# Mutating a nanobody against 50S ribosomal protein L19

The target was 50S ribosomal protein L19 from unclassified Elusimicrobiota.

Target sequence: MHIDIEKLSLEELLELNRRVVRRIDYLHSLKTRVHLDRFEPGDSVSFQSDGHAVRGLVVRVNSKTLSIRTKDAHWNIHPRFVTKLPETGGKAPPVLEELGTKSNKPKQDK

Starting nanobody, numbered sequentially along the chain: QVQLVESGGGLVQAEGSLRLSCLVSGDTLSRYSAGWYRQAPGKQREFVARIIPSDETFYADSVRGRFTISKDNSKKTLYLQMGSLQPEDTAVYYCRLARTTQYWGQGTQVTVSS

Co-folded model of the target and the binder:
Amino acid sequence: MHIDIEKLSLEELLELNRRVVRRIDYLHSLKTRVHLDRFEPGDSVSFQSDGHAVRGLVVRVNSKTLSIRTKDAHWNIHPRFVTKLPETGGKAPPVLEELGTKSNKPKQDK
Amino acid sequence: QVQLVESGGGLVQAEGSLRLSCLVSGDTLSRYSAGWYRQAPGKQREFVARIIPSDETFYADSVRGRFTISKDNSKKTLYLQMGSLQPEDTAVYYCRLARTTQYWGQGTQVTVSS
Repeated sequence: MHIDIEKLSLEELLELNRRVVRRIDYLHSLKTRVHLDRFEPGDSVSFQSDGHAVRGLVVRVNSKTLSIRTKDAHWNIHPRFVTKLPETGGKAPPVLEELGTKSNKPKQDK
Repeated sequence: QVQLVESGGGLVQAEGSLRLSCLVSGDTLSRYSAGWYRQAPGKQREFVARIIPSDETFYADSVRGRFTISKDNSKKTLYLQMGSLQPEDTAVYYCRLARTTQYWGQGTQVTVSS
């Protein structure tokens, strides 16, 4: 598609800008919904705040954000900035599945 | 191997109550995030309630205040107490356990008549 903006009047440019902004906002809202669908209440998550990883629990999935409770605070964070952590029996590392040592992957340790 | 068997579904009149049970075999219930999900015909499966290993509970907005999730680790059983039931609660209810791997039951039908 090709639009010749130099042939538009000021009024036409202002209306085009309004329509472009609305279309961009709509497309962002669709992407936000896809991100939100990856989460549900009770998920363990992390996000960056002031250069540090902060961990918390999702307490609610809102229309545009996740409500996350951390140790010290309640946050509303856009889902694109939130990472889902593994569901473990506490804060155990990702290797909880190997507590029973059923994995037979060779250990490379010399 | 972990197996989940739901029971307690049935036909109930609006404003009635039901208690669903999910019996867990093959592992310790307390190690899992345990939850209930439901699927009405022609709709996507949706989250209903979850209890995590710390015993904290979470609910979908549509059931908050009417449903209560609980568990009895010694009986390896997850429960969903459903009160003030409405026709919109009609669905197949599924039990789920999740850790690094997730397990699902086969579901129990709940039908709420008006």

All structures and binding outcomes here are predictions, with no experiment behind them.

## Round 1: E56K

The CDR2 mutation E56K was predicted to impair binding severely, so the starting design remained the baseline. Binder E56 had formed a salt bridge with target R69, and with lysine there the nanobody could not be placed reliably. The likely cause was that an attraction had become a repulsion between two positive charges.

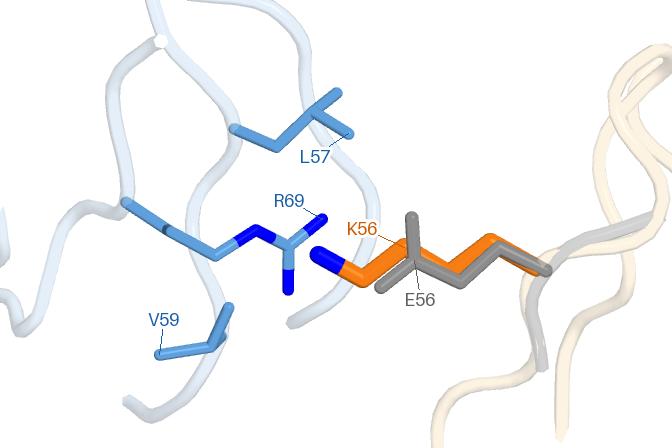
E56K laid onto the baseline pose, with the old side chain gray, the new one orange, and target L57, V59 and R69 blue. The close-ups each come from a single predicted structure, whose polar contacts are dashed; the text goes by what most predictions agree on, which may be fewer bonds.

## Round 2: R50H, R96P, T100A

Combining R50H in CDR2 with R96P and T100A in CDR3 put the design far behind in the prediction, and it was dropped. Binder R50 had formed salt bridges with target E40, D43 and E87 and a hydrogen bond to the P41 backbone. Binder R96 had also paired with E40, while T100 had no consistent partner. No dependable complex emerged, plausibly because the acidic patch lost two arginines, though the mutations were not tested separately.

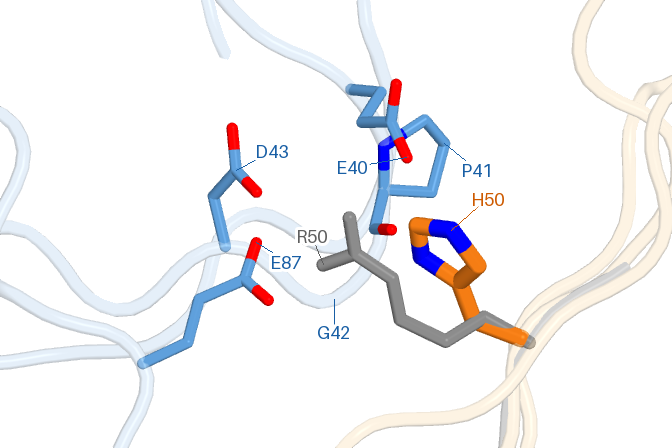
R50H overlaid on the baseline pose beside target E40, P41, G42, D43 and E87.

## Round 3: S33K, A98T, T101R

S33K in CDR1, with A98T and T101R in CDR3, was predicted to improve binding, and all three entered the baseline. Serine had only grazed target E87. The longer, positive lysine formed a salt bridge with it, lay against target G42 and hydrogen-bonded to the G42 backbone. The nanobody shifted, and its R50 lost its own bridge to E87. Neither T98 nor R101 held a lasting contact, so the visible gains were at position 33, but the improvement belonged to the set.

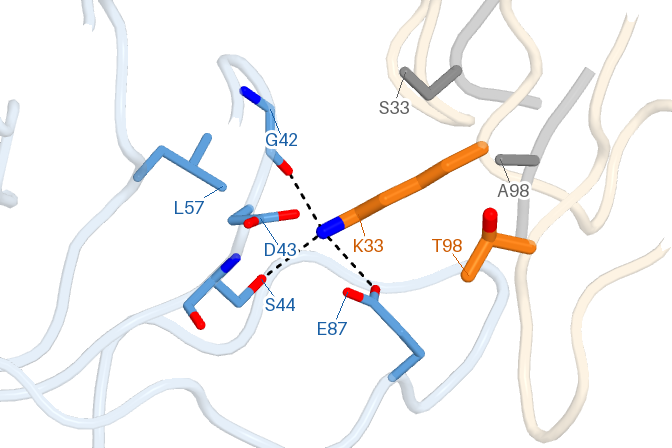
S33K and A98T near target G42, D43, S44, L57 and E87.

## Round 4: F58A

With F58A in CDR2, the nanobody was expected to be a much weaker binder, and the mutation was discarded. The phenylalanine ring had rested on target P41, G42 and V59. Alanine's single methyl group probably could not cover that surface, and the model found no convincing binding position.

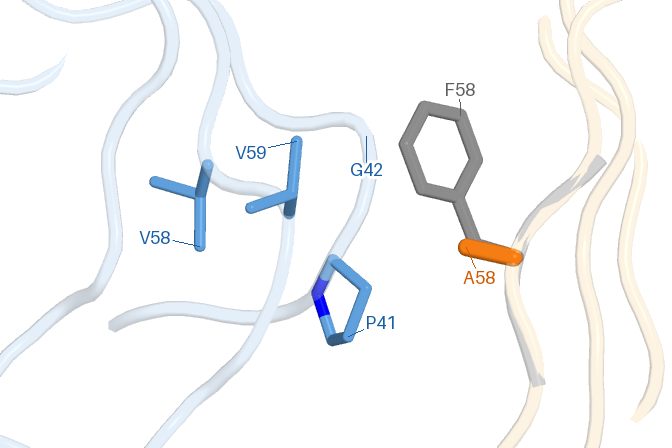
F58A superimposed on the baseline pose, facing target P41, G42, V58 and V59.

## Round 5: T100N

T100N in CDR3 left predicted binding about the same and was not kept. Threonine had made no regular contact, and asparagine only brushed target E87. Exchanging small polar residues at the edge of the interface apparently mattered little.

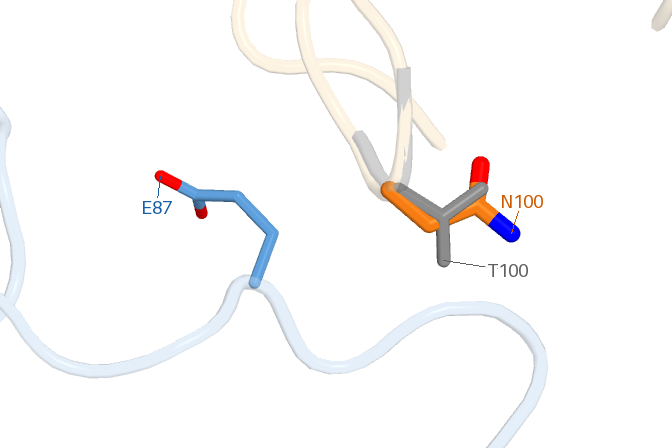
T100N beside target E87, with the old binder laid onto the new pose.

## Round 6: T100R

T100R came out roughly level in the prediction, and the baseline retained threonine. Neither residue engaged the target consistently. Although the site had several acidic residues, the added positive charge found no stable partner among them.

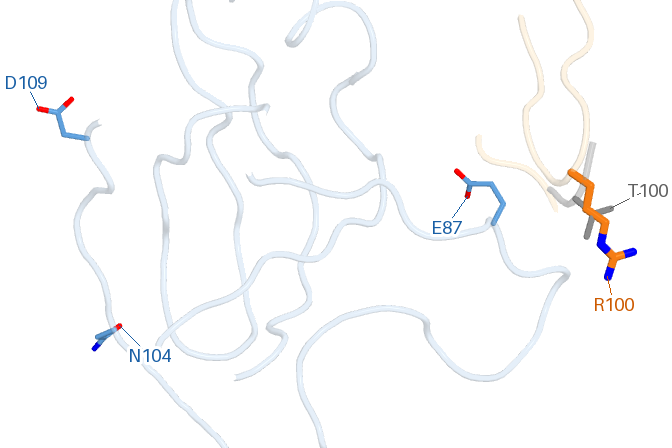
T100R with target E87, N104 and D109.

## Round 7: R50Q, I52G, R101K

R50Q and I52G in CDR2, together with R101K in CDR3, made the design far less likely to bind, by the model. None was retained. Binder R50 had lain against target E40, hydrogen-bonded to the P41 backbone and paired with D43. Binder I52 had lightly touched target G42 and L57, while R101 had no regular partner. The variant had no reliable placement, perhaps because neutral glutamine could not replace the salt bridge, although glycine might also have loosened CDR2.

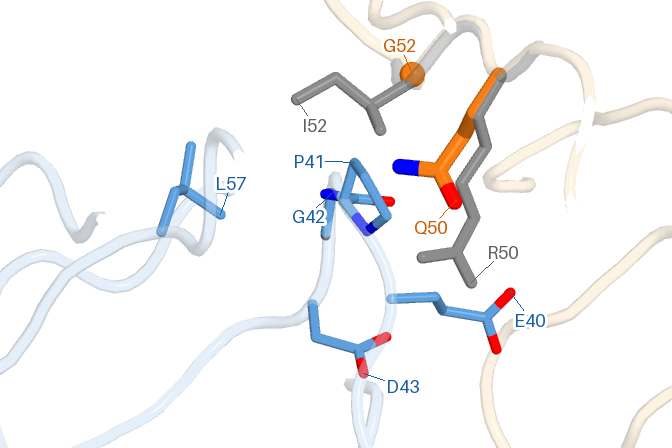
R50Q and I52G laid onto the baseline pose near target E40, P41, G42, D43 and L57.

## Round 8: T57P

T57P in CDR2 was predicted to impair binding and was set aside. Neither residue made a persistent target contact, so the contacts did not explain the result. Proline restricts the backbone and lacks an amide hydrogen, which may have disturbed the segment carrying binder E56 and F58.

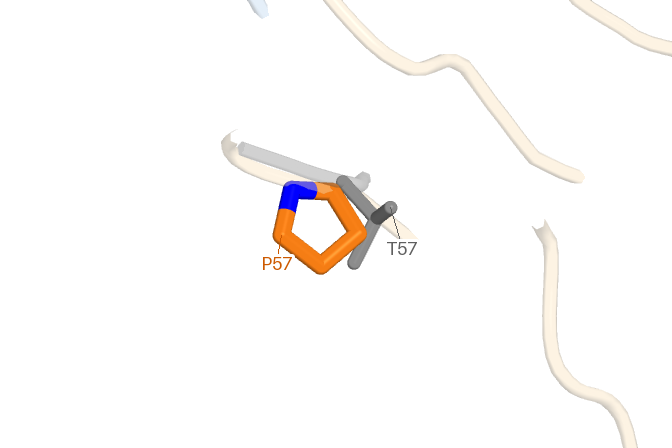
T57P, with no target residue close enough to be drawn.

## Round 9: K33S, I52Y, R101N

The combination of K33S, I52Y and R101N, one in each CDR, fell far behind in the prediction and was rejected. No trustworthy complex was obtained. Returning to serine removed the lysine that had held target G42 and E87, while tyrosine added bulk near target G42 and L57. The starting design had docked with serine at position 33, so that reversal was probably not the whole explanation.

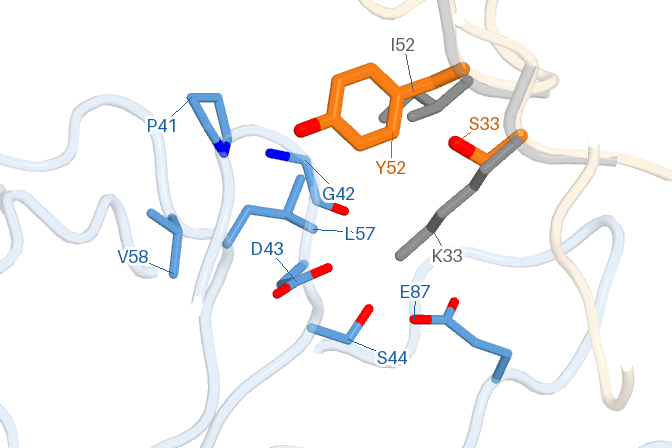
I52Y and K33S overlaid on the baseline pose among target P41, G42, D43, S44, L57, V58 and E87.

## Round 10: Y32W, R50M, I52S

Y32W in CDR1, with R50M and I52S in CDR2, was expected to give a far weaker binder, leaving the baseline unchanged. Binder Y32 had no firm contact to lose. Methionine, however, lacked the charge and hydrogen-bond donors that R50 had offered target D43 and P41, and serine shortened the side chain near target L57. As with both earlier R50 replacements, placement became uncertain, though other mutations were present each time.

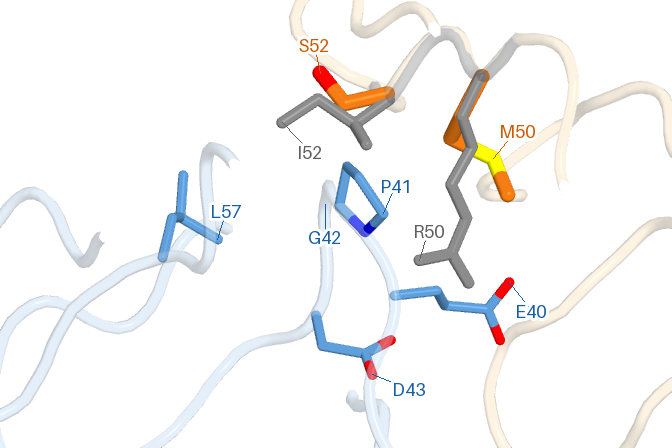
R50M and I52S superimposed on the baseline pose beside target E40, P41, G42, D43 and L57.

## Round 11: E56D

E56D in CDR2 came out ahead in the prediction and joined the baseline. Aspartate kept the salt bridge to target R69 with a side chain one methylene shorter. The unchanged pairing did not explain the gain, though a shorter, less flexible acid may have suited the spacing better.

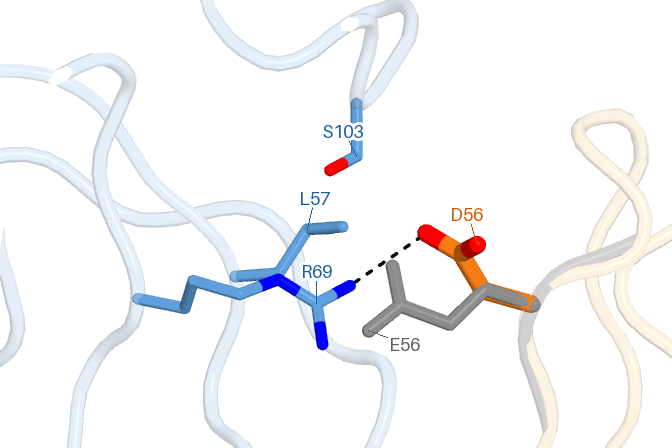
E56D near target L57, R69 and S103, with the old binder laid onto the new pose.

## Round 12: D56S, R96N, R99L

D56S in CDR2, plus R96N and R99L in CDR3, was predicted to impair binding greatly, and the set was discarded. The nanobody moved, and two salt bridges disappeared: binder D56 to target R69, and binder R96 to target E40. Leucine at position 99 only skimmed the target loop around E87 and G89, much as arginine had. The lost charge pairs were a plausible cause, but neither loss was isolated.

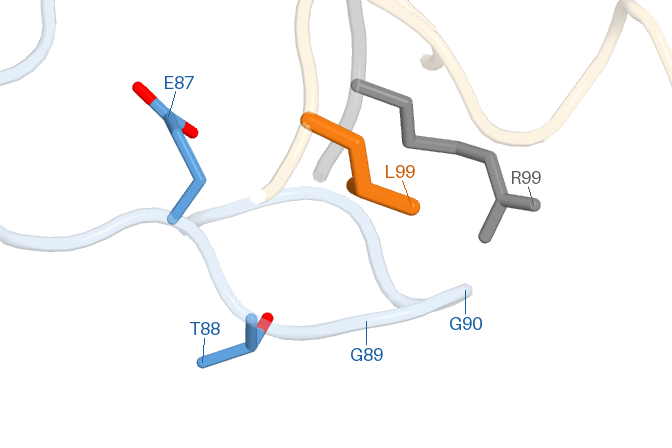
R99L alongside target E87, T88, G89 and G90.

## Round 13: Q102E

Q102E in CDR3 made little difference to predicted binding and was not adopted. Neither glutamine nor glutamate held on to the target. A shift in the complex brought binder F58 against target L57, without an evident overall benefit.

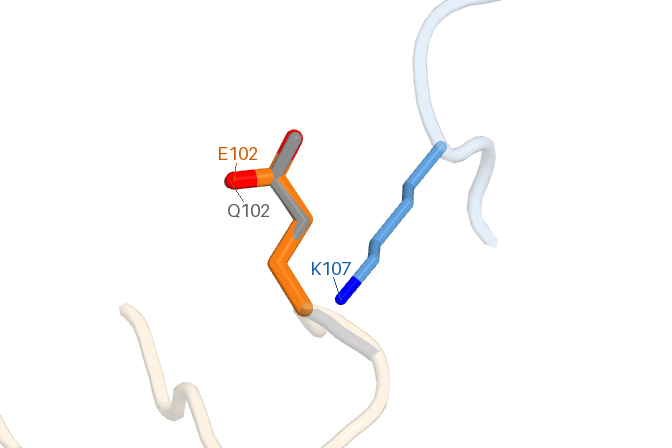
Q102E and target K107, with the old binder laid onto the new pose.

## Round 14: K33E

K33E in CDR1 made binding much less likely, by the model, so lysine stayed. In the baseline it had formed a salt bridge with target E87 and hydrogen bonds to target S44 and the G42 backbone. Glutamate yielded no credible complex, presumably because it repelled E87 and could not donate those hydrogen bonds.

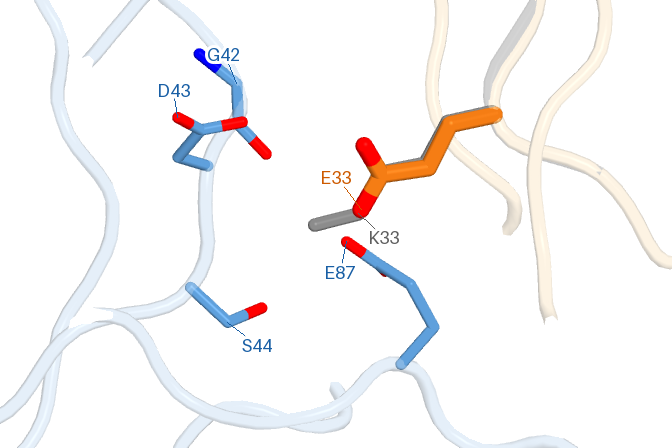
K33E overlaid on the baseline pose near target G42, D43, S44 and E87.

## Round 15: T98D

The CDR3 mutation T98D finished about even in the prediction and was not carried forward. Threonine had made glancing contact with target E87, and aspartate put a like charge close to it. The contrast with K33E suggested that repulsion was easier to tolerate at a loosely engaged position.

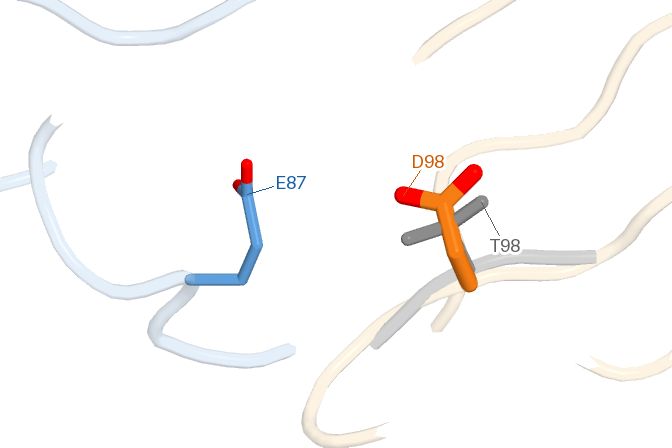
T98D next to target E87.

## Round 16: F58N

The CDR2 variant F58N was expected to be a far weaker binder and was dropped. It removed the ring covering target P41, G42 and V59, and the model could not settle on an arrangement. With alanine and asparagine faring alike, this patch appeared to need a large hydrophobic partner.

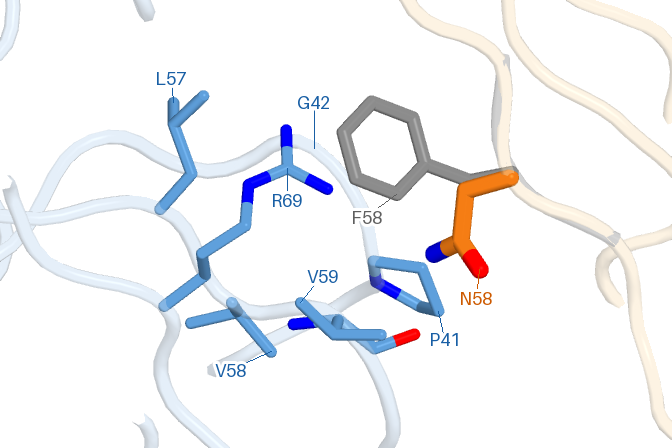
F58N laid onto the baseline pose among target P41, G42, L57, V58, V59 and R69.

## Round 17: T100R

T100R, now tried on the baseline containing D56, came out behind in the prediction and was again left out. Here binder T100 had lightly touched target E87 and G89, whereas arginine made no lasting contact. Threonine had lacked those contacts in round 6, which might explain why the same mutation had been neutral then.

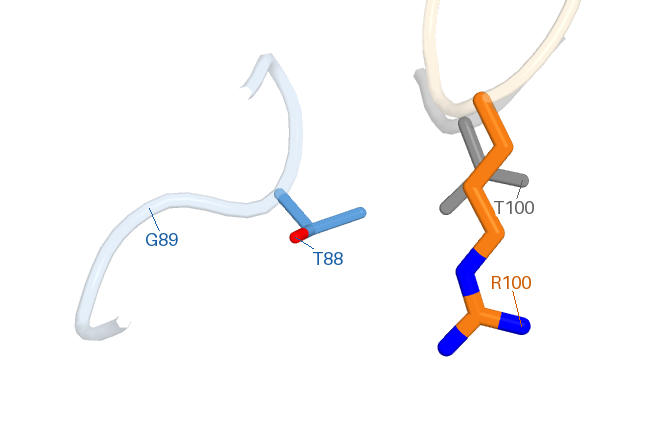
T100R near target T88 and G89.

## Round 18: R99G

R99G in CDR3 was predicted to improve binding and became part of the baseline. Arginine had only grazed target E87, G89 and G90, and glycine still brushed the first two. The new contacts appeared in CDR1 as the nanobody shifted: binder D27 lay against target K91 and hydrogen-bonded to its backbone, while binder Y32 settled on target G90. Less bulk or greater backbone freedom may have allowed a closer approach to this target loop.

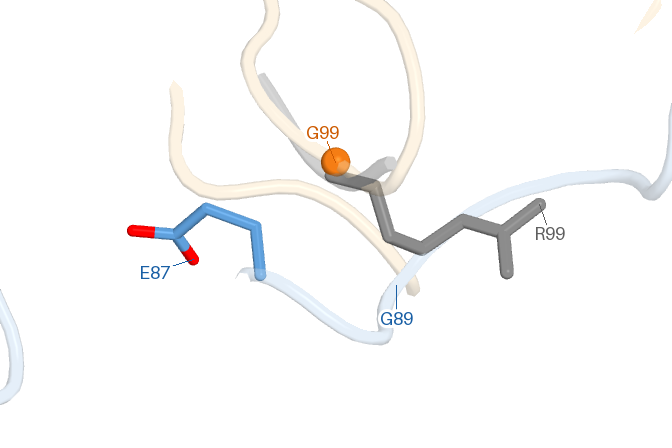
R99G beside target E87 and G89, with the old binder laid onto the new pose.

## The final design

The best design carried S33K, E56D, A98T, R99G and T101R. It came out far ahead of the start in the prediction, with a confidently modelled interface.

Final sequence: QVQLVESGGGLVQAEGSLRLSCLVSGDTLSRYKAGWYRQAPGKQREFVARIIPSDDTFYADSVRGRFTISKDNSKKTLYLQMGSLQPEDTAVYYCRLTGTRQYWGQGTQVTVSS

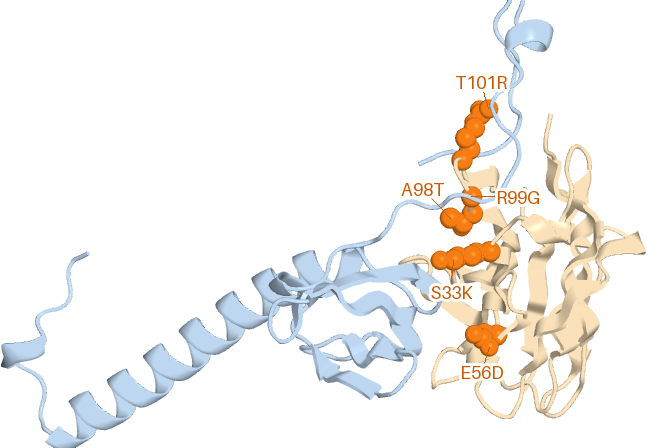
The whole final complex, with the target pale blue, the binder pale orange, and side chains that differ from the start as orange spheres.

## What this target wants from a binder

The predictions favored precisely placed positive side chains against the target's acidic residues: binder K33 at E87, R50 at E40 and D43, and R96 at E40, which also received a hydrogen bond from binder Y37. The case for the two arginines rested on contacts and combined mutations. The target's own arginines were met by acids, with binder D56 preferred over glutamate at R69, and binder D61, never varied, paired with R60.

They also favored a large hydrophobic side chain at binder position 58, where phenylalanine covered target P41, G42, L57 and V59, supported by binder F47 and I52. Glycine at binder position 99 suited the target loop from E87 to K91. In the final model, binder T98 and T100 lay along its first part, while binder G26, D27, R31 and Y32 met its G90–K91 end.

The predictions argued against reversing the charge at binder position 33 or 56, shrinking F58, placing proline at 57, or making combined changes that removed R50 or R96. Extra charge without a partner, as tried at binder positions 98, 100 and 102, was at best neutral for predicted binding.